The target was a MalK-like OB fold domain-containing protein from Bacillota.

Target sequence: MRAEIIKLRQRIDTTFVYVTHDQTEAMTLGDRIVIMKDGLIQQIGTPQQVFDCPSNLFVAGFIGTPQMNFFDAKLQKSNDEYYVTVCGVDFGISQEKQQLLREKGVEPQDITLGVRPEHIMLCSETALESHIKATVDVSEMMGSSIHLHVNAEGKDVVIVLATVDLPAEHRNGFHYGDTVNFTFGANVVHLFGKDGKSLLY

Starting binder sequence: VETEEAENENGDPLIIEWTKKTLTITNEDTGETIVLKFKKDKDDNTLEITIFVDGELVKTLVVDLDDDDDYVLLAIKDGVLIVIR

Backbone model:
Amino acid sequence: MRAEIIKLRQRIDTTFVYVTHDQTEAMTLGDRIVIMKDGLIQQIGTPQQVFDCPSNLFVAGFIGTPQMNFFDAKLQKSNDEYYVTVCGVDFGISQEKQQLLREKGVEPQDITLGVRPEHIMLCSETALESHIKATVDVSEMMGSSIHLHVNAEGKDVVIVLATVDLPAEHRNGFHYGDTVNFTFGANVVHLFGKDGKSLLY
Amino acid sequence: VETEEAENENGDPLIIEWTKKTLTITNEDTGETIVLKFKKDKDDNTLEITIFVDGELVKTLVVDLDDDDDYVLLAIKDGVLIVIR
């Protein structure tokens, strides 16, 4: 598909309309993007705002490559502190996001947790921080990165790893059936209600 | 109605306002107002975009939607709107 440039007025050089099928082109060209589904505006924002702060599951899954990982999870609260339970493991939520949740008065509930593939890190099985055990299904070599597909309690999870950060034994990938452990930071969690709307934004 | 502030390539302040079916861009320095209205045709699986400048209809676009995907991306660059399907 091709980008289509539309001048709204030939004698007024102030506004153009582009039509393109390429998400990367739009994100690179646009100061603001408008995401629509079913003829309805889902979100408007700068490329960075939409990437960092998707307003709903559709936007979160649509923006970014590979797609954001989504987990069935529980948002819980203890002593005025929110945390997320996923795969039987508790993960923290950053203080900035804690404040957003408190301001909205968000109640404990079943949620969809989102974590982008590039924000997931591998760790040791003996790591002190919260982590999830998984089994490698596929290791895709992309040159500067590896797209690692793992299975965590039946859930397919994609992890993007920079090859320069890997030990020599893994610079050519992982083997089918290898066991890995992964974690993610409290600042990279995305929280969606069962209606698909962000609990943060 | 949601609102966002932006600038065009000349540094003119823009006000971007939207609902689910309408997007309005106003240049606060010139007063020029651009309104986009969106209408989905379920029978043809198309999105009609009707563009008004200062209340006058200047363009109607028809964007074909994919069979499995009914989404559209629009991008704004220096007062330029980019439509992605």
């Amino acid at each position: 598909m091709r980008a289509e440039i539309i001048k709204l007025r030939q004698r007024i050089d102030t506004t153009f309309v582009y039509v393109t099928h390429d998400q990367t082109e739009a994100m690179t060209l646009g100061d603001r993007i408008v995401i629509m589904k079913d003829g309805l505006i889902q979100q408007i924002g700068t490329p960075q705002q939409v990437f960092d702060c998707p307003s709903n599951l559709f936007v979160a899954g649509f923006i970014g490559t590979p797609q954001m990982n989504f987990f069935d999870a529980k948002l819980q609260k203890s002593n005025d502190e929110y945390y997320v339970t996923v795969c039987g493991v508790d993960f923290g939520i950053s203080q900035e996001k804690q404040q957003l949740l408190r301001e909205k008065g968000v109640e404990p509930q079943d949620i969809t947790l989102g974590v982008r593939p590039e924000h997931i890190m591998l760790c040791s099985e003996t790591a002190l921080e919260s982590h999830i055990k998984a089994t490698v299904d596929v290791s895709e070599m992309m040159g500067s990165s590896i797209h690692l597909h793992v299975n965590a309690e039946g859930k397919d999870v994609v992890i993007v790893l920079a090859t320069v950060d890997l030990p020599a034994e893994h610079r050519n990938g992982f083997h089918y059936g290898d066991t890995v452990n992964f974690t993610f930071g409290a600042n990279v969690v995305h929280l969606f209600g069962k209606d698909g709307k962000s609990l943060l934004y | 109605v949601e609102t966002e502030e932006a600038e065009n390539e000349n540094g003119d302040p823009l006000i971007i306002e939207w609902t689910k079916k309408t997007l309005t861009i106003t240049n606060e320095d010139t007063g020029e107002t651009i309104v986009l209205k969106f209408k989905k045709d379920k029978d043809d699986n198309t999105l009609e975009i009707t563009i008004f400048v200062d209340g006058e209809l200047v363009k109607t676009l028809v964007v074909d939607l994919d069979d499995d995907d009914d989404y559209v991306l629009l991008a704004i660059k220096d007062g330029v709107l980019i439509v992605i399907r």

All structures and binding outcomes described here were predicted computationally, not measured.

## Trial 1

Ala75Leu/Val80Thr/Ile84Met altered the binder's last two strands, where Ala75 touched target Ala26, Val80 touched Phe16 and Tyr18, and Ile84 touched Thr20, His21 and Ala26. This form was predicted to perform on a par with the starting design, which remained the running best. Leu75 additionally reached target Leu29, Gly30 and Ile33, Thr80 hydrogen-bonded to Thr14, and Met84 shifted toward Asp22 and Gln23. Binder Ile82 lost target Leu29, so gains and losses may have cancelled.

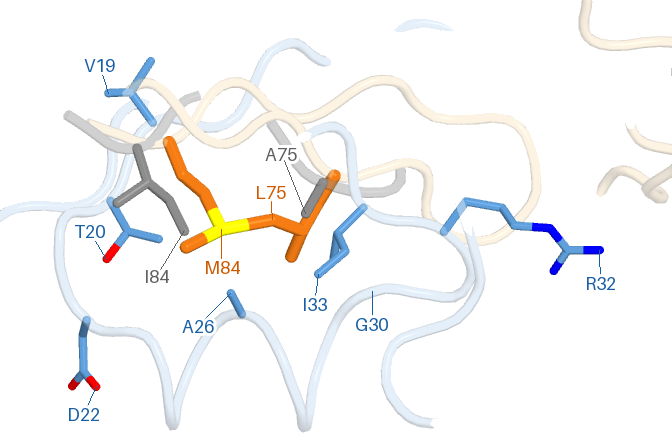
Ile84Met and Ala75Leu near target Thr20, Ala26 and Ile33, with old side chains gray, new ones orange and target residues blue. In every panel, a dashed line is a polar contact in that particular model; a bond that most other predictions lack is treated as absent in the text.

## Trial 2

In Leu36Trp/Thr60Val/Val80Leu, only Val80 had steady target contacts, with Phe16 and Tyr18. Binding was predicted to improve, and the variant became the running best. The pose shifted: Leu80 lay against target Arg11, binder Glu4 hydrogen-bonded to target Gln49, and binder Ile84 reached target Leu29. Trp36 and Val60 made no steady contact but might have stabilized their strands. No substitution could be credited individually.

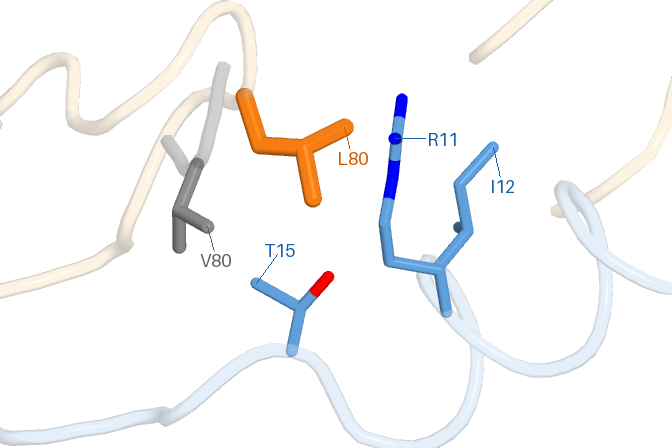
Val80Leu near target Arg11, Ile12 and Thr15, with the old binder superposed on the new pose.

## Trial 3

Ile51Val/Tyr71Asn/Ala75Tyr/Leu81Phe replaced Ile51, which touched target Ile12, and Tyr71, which rested on Phe58 and Phe62; Ala75 and Leu81 only grazed the target. The set was judged strongly unfavorable for predicted binding and was discarded. In a shifted pose, Tyr75 met target Tyr18 and Leu29, and Phe81 met Arg32, but Asn71 left both phenylalanines. Losing that aromatic packing plausibly contributed.

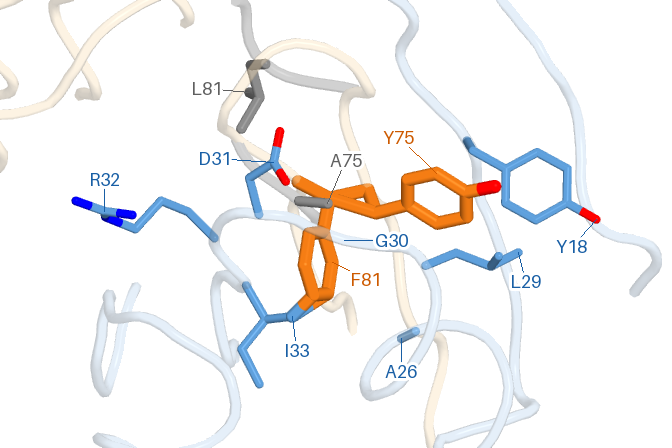
Ala75Tyr and Leu81Phe near target Tyr18, Leu29 and Arg32.

## Trial 4

Glu4Pro/Trp18Asp/Leu47Lys/Leu80Met changed residues that contacted target Arg32 and Gln49 (Glu4), Ile41 and Ile44 (Trp18), Met36 (Leu47), and Arg11 (Leu80). The substitutions severely compromised predicted affinity and were dropped. No reliable complex emerged. Removing the salt bridge to target Arg32 and placing charges against nonpolar side chains were both likely liabilities.

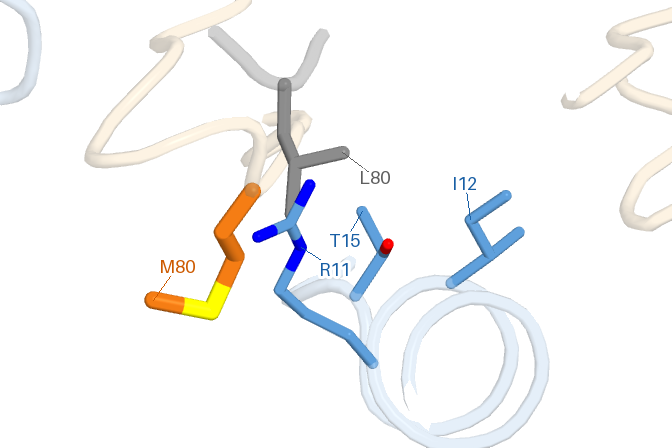
Leu80Met near target Arg11, Ile12 and Thr15, with the variant superposed on the earlier pose.

## Trial 5

Glu4Lys/Lys40Phe/Leu73Met/Leu74Phe replaced the salt-bridge partners of target Arg32 and Asp38, along with Leu73, which touched target Gln23, Ala26, Ile35 and Phe62, and Leu74, which paired with Val34. This form was predicted to perform far worse than the running best and was not kept. Its placement on the target was uncertain. Lys4 may have repelled target Arg32, and the bulkier Phe74 may have fitted poorly.

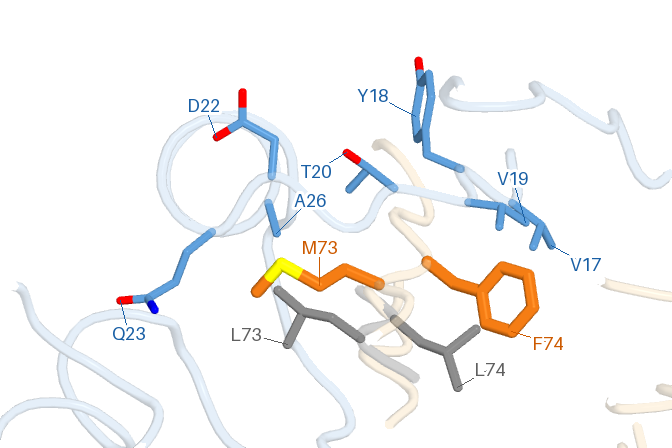
Leu73Met and Leu74Phe near target Tyr18, Thr20, Gln23 and Ala26.

## Trial 6

In Val72Leu/Leu74Asn/Leu81Ile, Val72 and Leu74 had formed backbone hydrogen bonds with target Met36 and Val34, while Leu81 made only slight contact. Predicted binding was essentially unaltered, and the running best stood. The pose, however, was different. Leu72 and Asn74 had no steady partners, whereas Ile81 paired with target Thr20 and nestled among Ala26, Ile33, Ile35 and Phe62. This alternative hydrophobic packing may have compensated.

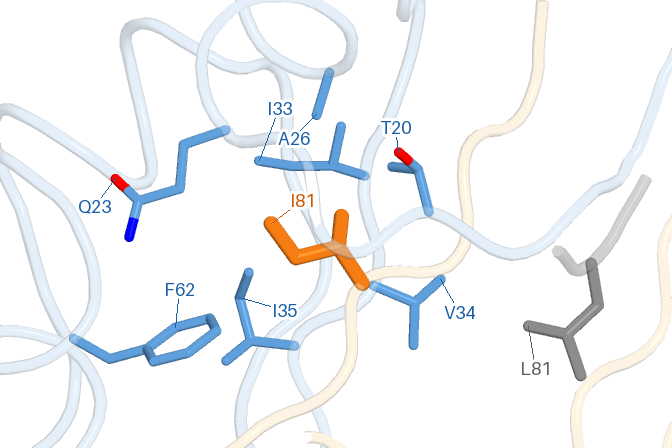
Leu81Ile near target Thr20, Ala26, Ile35 and Phe62, with the old binder superposed on the new pose.

## Trial 7

Tyr71Phe/Leu73Phe/Asp78Glu altered the two residues packed against target Phe62, plus loop residue Asp78, which hydrogen-bonded to Asp31. The set was judged unfavorable for predicted binding and was discarded. As the pose shifted, Phe71 lost target Phe58, Phe73 lost Ile35, and Glu78 only brushed Asp31. Less complete packing around the target's phenylalanines was a possible cause.

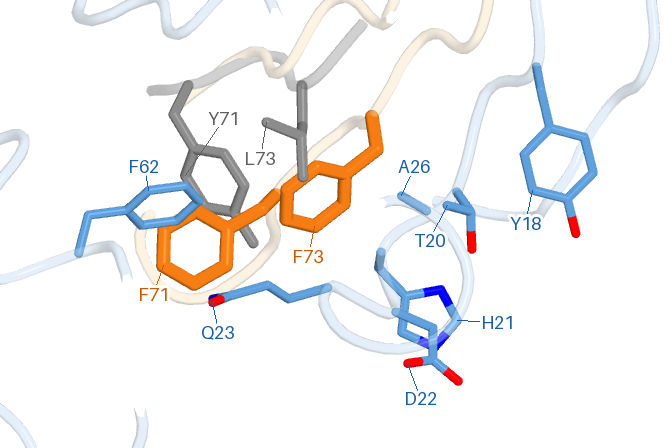
Leu73Phe and Tyr71Phe near target Gln23, Ala26 and Phe62.

## Trial 8

Lys21Arg/Leu74Thr/Leu81Lys changed Lys21, which lay on target Leu40, Leu74, which paired with Val34, and the lightly engaged Leu81. The substitutions sharply reduced predicted affinity and were dropped. Arg21 kept its contact, but Thr74 now paired with target Tyr18 and Lys81 with Arg32, and binder Tyr71 lost target Phe62. The strands had apparently exchanged partners without recovering equivalent packing.

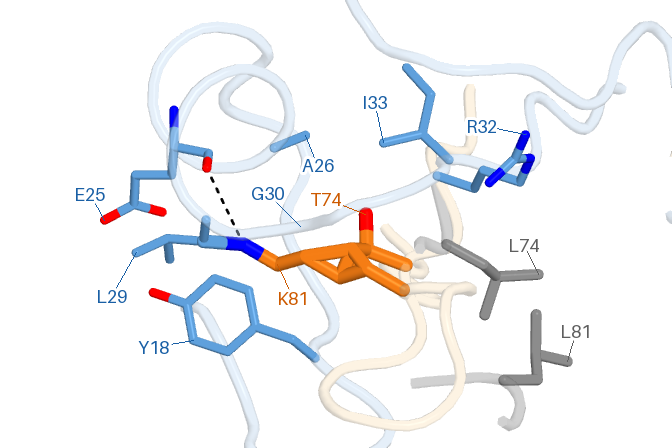
Leu74Thr and Leu81Lys near target Tyr18, Leu29 and Arg32.

## Trial 9

In Ile16Trp/Leu74Pro/Ile76Ala, Ile16 had grazed target Arg32, while Leu74 and Ile76 had paired with the target's backbone at Val34, Asp31 and Arg32. This form was predicted to perform worse than the running best and was not kept. In a different pose, Trp16 lay on target Arg32 and Ile44, but Pro74 and Ala76 were largely disengaged. Proline lacks a backbone NH and probably disrupted strand pairing, while alanine offered little packing surface.

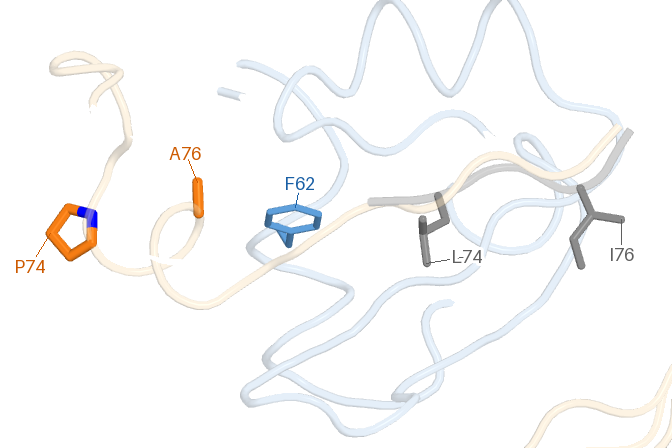
Ile76Ala and Leu74Pro with target Phe62, the old binder being superposed on the new pose.

## Trial 10

Lys21Glu/Phe38Gly/Ile76Phe/Ile84Val changed residues packed on target Leu40 (Lys21), Met36 and Ile41 (Phe38), Arg32 and Val34 (Ile76), and Thr20, Ala26 and Leu29 (Ile84). Predicted binding was greatly diminished, and the running best stood. The binder could not be placed with confidence. Glycine removed an aromatic contact and tends to destabilize strands, although any of the changes could have contributed.

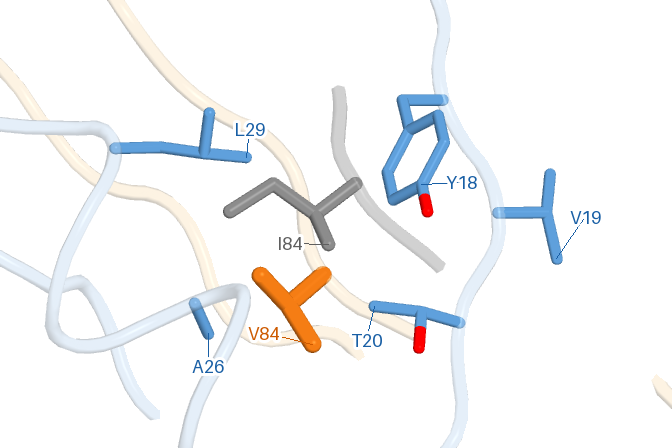
Ile84Val near target Thr20, Ala26 and Leu29, with the variant superposed on the earlier pose.

## Trial 11

In Phe38Leu/Lys59Glu/Val72Ser/Leu80Phe, Phe38 had touched target Met36 and Ile41, Lys59 had touched Ile12, Val72 had paired with Met36, and Leu80 had touched Arg11. The set was judged strongly unfavorable for predicted binding and was discarded. No dependable pose was obtained. Leu38 and Ser72 might have weakened the binder's strands where they met target Met36.

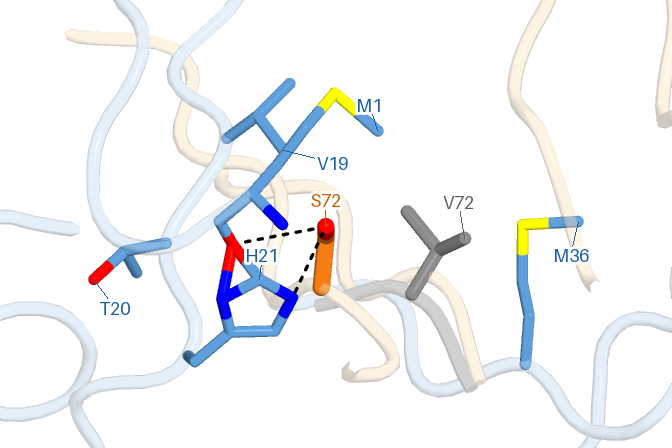
Val72Ser near target Thr20, His21 and Met36.

## Trial 12

Phe38Tyr/Lys59Phe/Ile82Met again changed the partners of target Met36, Ile41 and Ile12, together with Ile82, which skimmed Thr15 and Phe16. The substitutions severely compromised predicted affinity and were dropped. Tyr38 kept its contacts, Phe59 moved onto target Ile5 and Val17, and Met82 paired with Tyr18. The shifted pose cost binder Glu4 its packing on target Arg32 and binder Lys20 its backbone bond to target Ile41, which may have outweighed the gains.

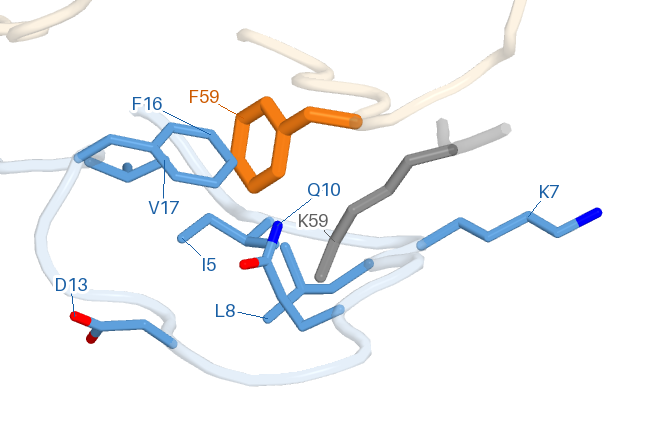
Lys59Phe near target Ile5, Leu8 and Val17.

## Trial 13

In Ala6Val/Lys21Leu/Lys59Arg/Ile84Leu, Ala6 had grazed target Arg32, Lys21 had touched Leu40, Lys59 had touched Ile12, and Ile84 had touched Thr20, Ala26 and Leu29. This form was predicted to perform far worse than the running best and was not kept. Val6 packed on target Arg32, Leu21 retained Leu40, Arg59 reached Lys7 and Leu8, and Leu84 traded Ala26 and Leu29 for His21 and Asp22. Binder Glu4 and Glu5 lost hydrogen bonds, but the contacts did not clearly explain so large a decline.

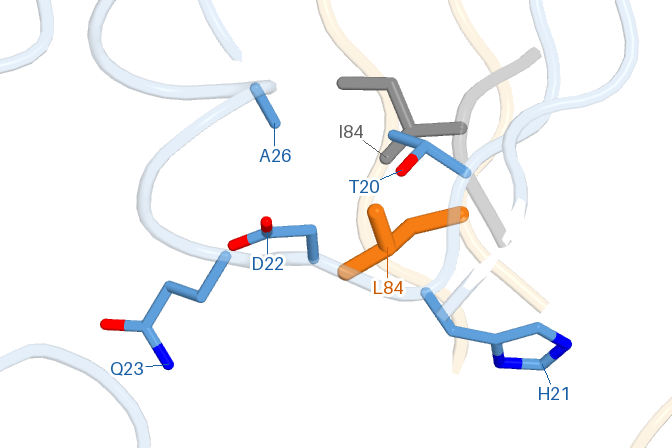
Ile84Leu near target Thr20, His21, Asp22 and Ala26, with the old binder superposed on the new pose.

## Trial 14

Lys20Arg/Leu23Asn/Asp66His/Tyr71Asn replaced Lys20, which contacted target Leu40 and Ile41, the marginally involved Leu23 and Asp66, and Tyr71, the partner of target Phe58 and Phe62. Predicted binding was greatly diminished, and the running best stood. The complex could not be reliably modelled. As in trial 3, the small, polar Asn71 was probably a poor match for the target's phenylalanines.

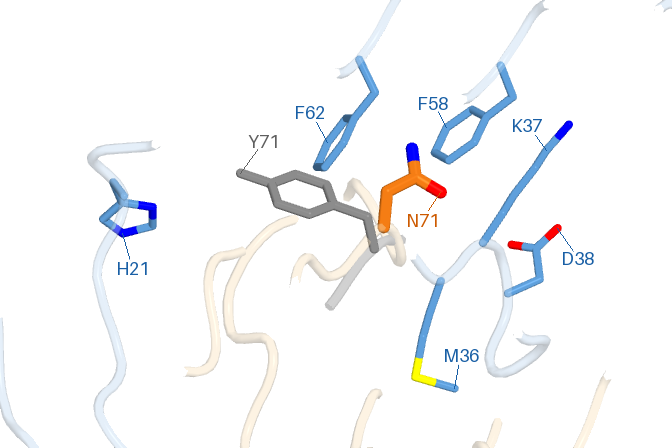
Tyr71Asn near target Met36, Phe58 and Phe62.

## Trial 15

In Lys40Leu/Leu61Ile/Val63Ile/Val72Leu, Lys40 had formed a salt bridge with target Asp38 and Val72 had paired with Met36; the other two lacked steady contacts. The set was judged favorable for predicted binding and became the running best. Leu40 still packed on target Asp38, Leu72 kept the backbone bond, and neither isoleucine engaged steadily. Binder Arg85 gained pairing with target Thr20, while binder Leu73 and Asp78 lost some contacts. The salt bridge appeared dispensable, but the contacts left the improvement largely unexplained.

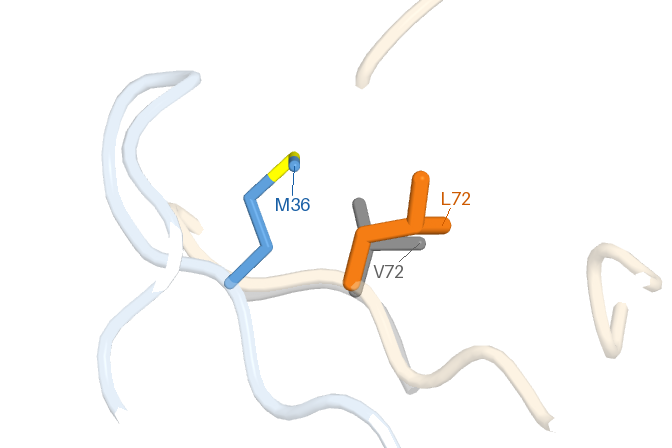
Val72Leu beside target Met36.

## Trial 16

Glu4Asp/Asp70Asn/Tyr71Trp changed Glu4, which contacted target Arg32 and Gln49, Asp70, which paired with the like-charged target Asp38, and Tyr71, which rested on Phe58 and Phe62. The substitutions boosted predicted affinity and were carried forward. Asp4 kept the salt bridge, Asn70 added a hydrogen bond to target Asp38, and Trp71 packed on both phenylalanines. Binder Glu32, Trp36 and Asp69 gained polar contacts with target Arg11, Thr15 and Lys37, respectively. Relieved repulsion and a larger aromatic surface were plausible, but inseparable, causes.

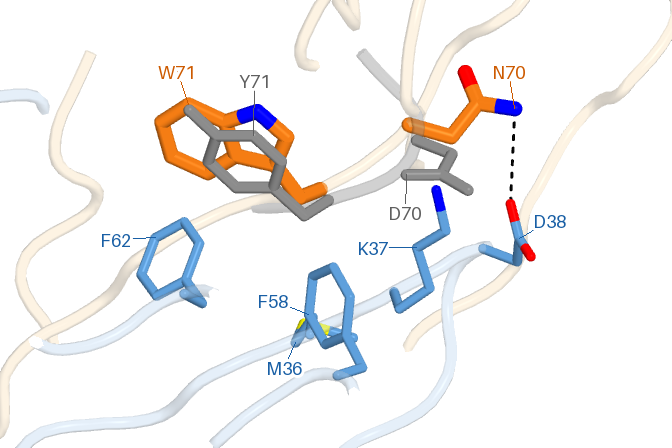
Asp70Asn and Tyr71Trp near target Asp38, Phe58 and Phe62.

## Trial 17

Glu48Thr/Val60Thr/Leu72Val altered two positions without steady contacts, plus Leu72, which paired with target Met36. This form was predicted to perform on a par with the running best, which was retained. Neither threonine engaged the target, and Val72 preserved the pairing, probably because it depended on the backbone alone.

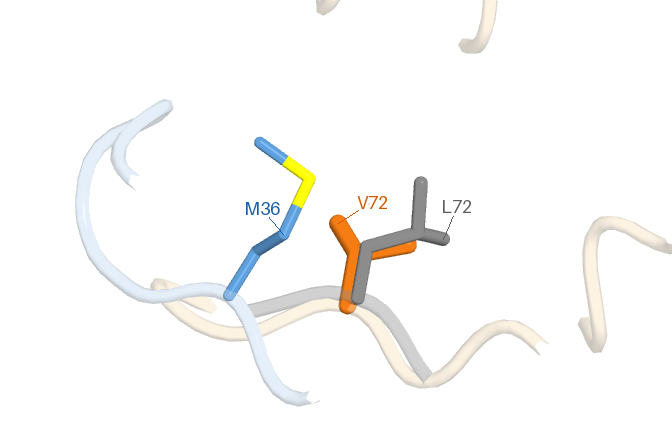
Leu72Val beside target Met36.

## Overall best design and target preferences

The best design came from trial 16 and combined the substitutions of trials 2, 15 and 16. It was predicted to bind far better than the starting design, through a confidently modelled interface.

Final binder sequence: VETDEAENENGDPLIIEWTKKTLTITNEDTGETIVWKFKLDKDDNTLEITIFVDGELVKVIVIDLDDDDNWLLLAIKDGLLIVIR

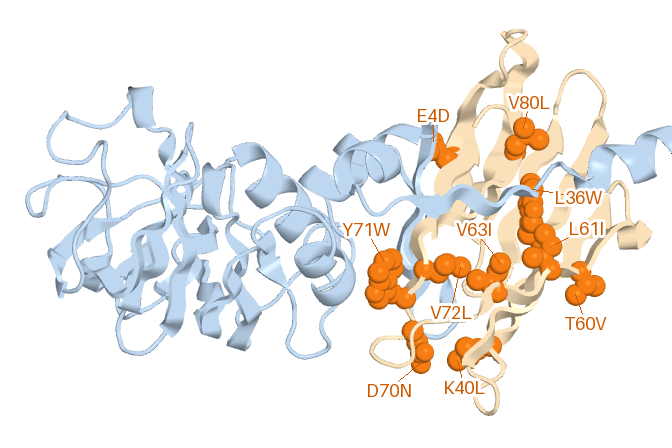
The final complex, with the target pale blue, the binder pale orange and side chains differing from the start shown as orange spheres.

The predictions favored a binder that paired with the target's strands: binder positions 70–76 along target Asp31–Asp38, and 81–85 along target Thr14–Thr20. These binder strands carried aliphatic side chains, notably Leu73, Leu74, Ile76 and Ile84, against target Ala26, Leu29, Ile33, Val34 and Phe62. Leucine or valine served at position 72. A large aromatic at binder position 71 suited target Phe58 and Phe62, while binder Trp18, Phe38 and Leu47 covered target Met36, Ile41 and Ile44. The favored polar arrangement was an acid at binder position 4 facing target Arg32 and a neutral hydrogen-bonding residue at 70 facing target Asp38.

The predictions disfavored sets that removed that acid, put charges on the hydrophobic patch, reduced position 71 to asparagine or introduced proline into a pairing strand. Every variant replacing binder Lys21, Phe38 or Lys59 also fared far worse. Because substitutions always came in groups, these preferences remained inferences about individual positions.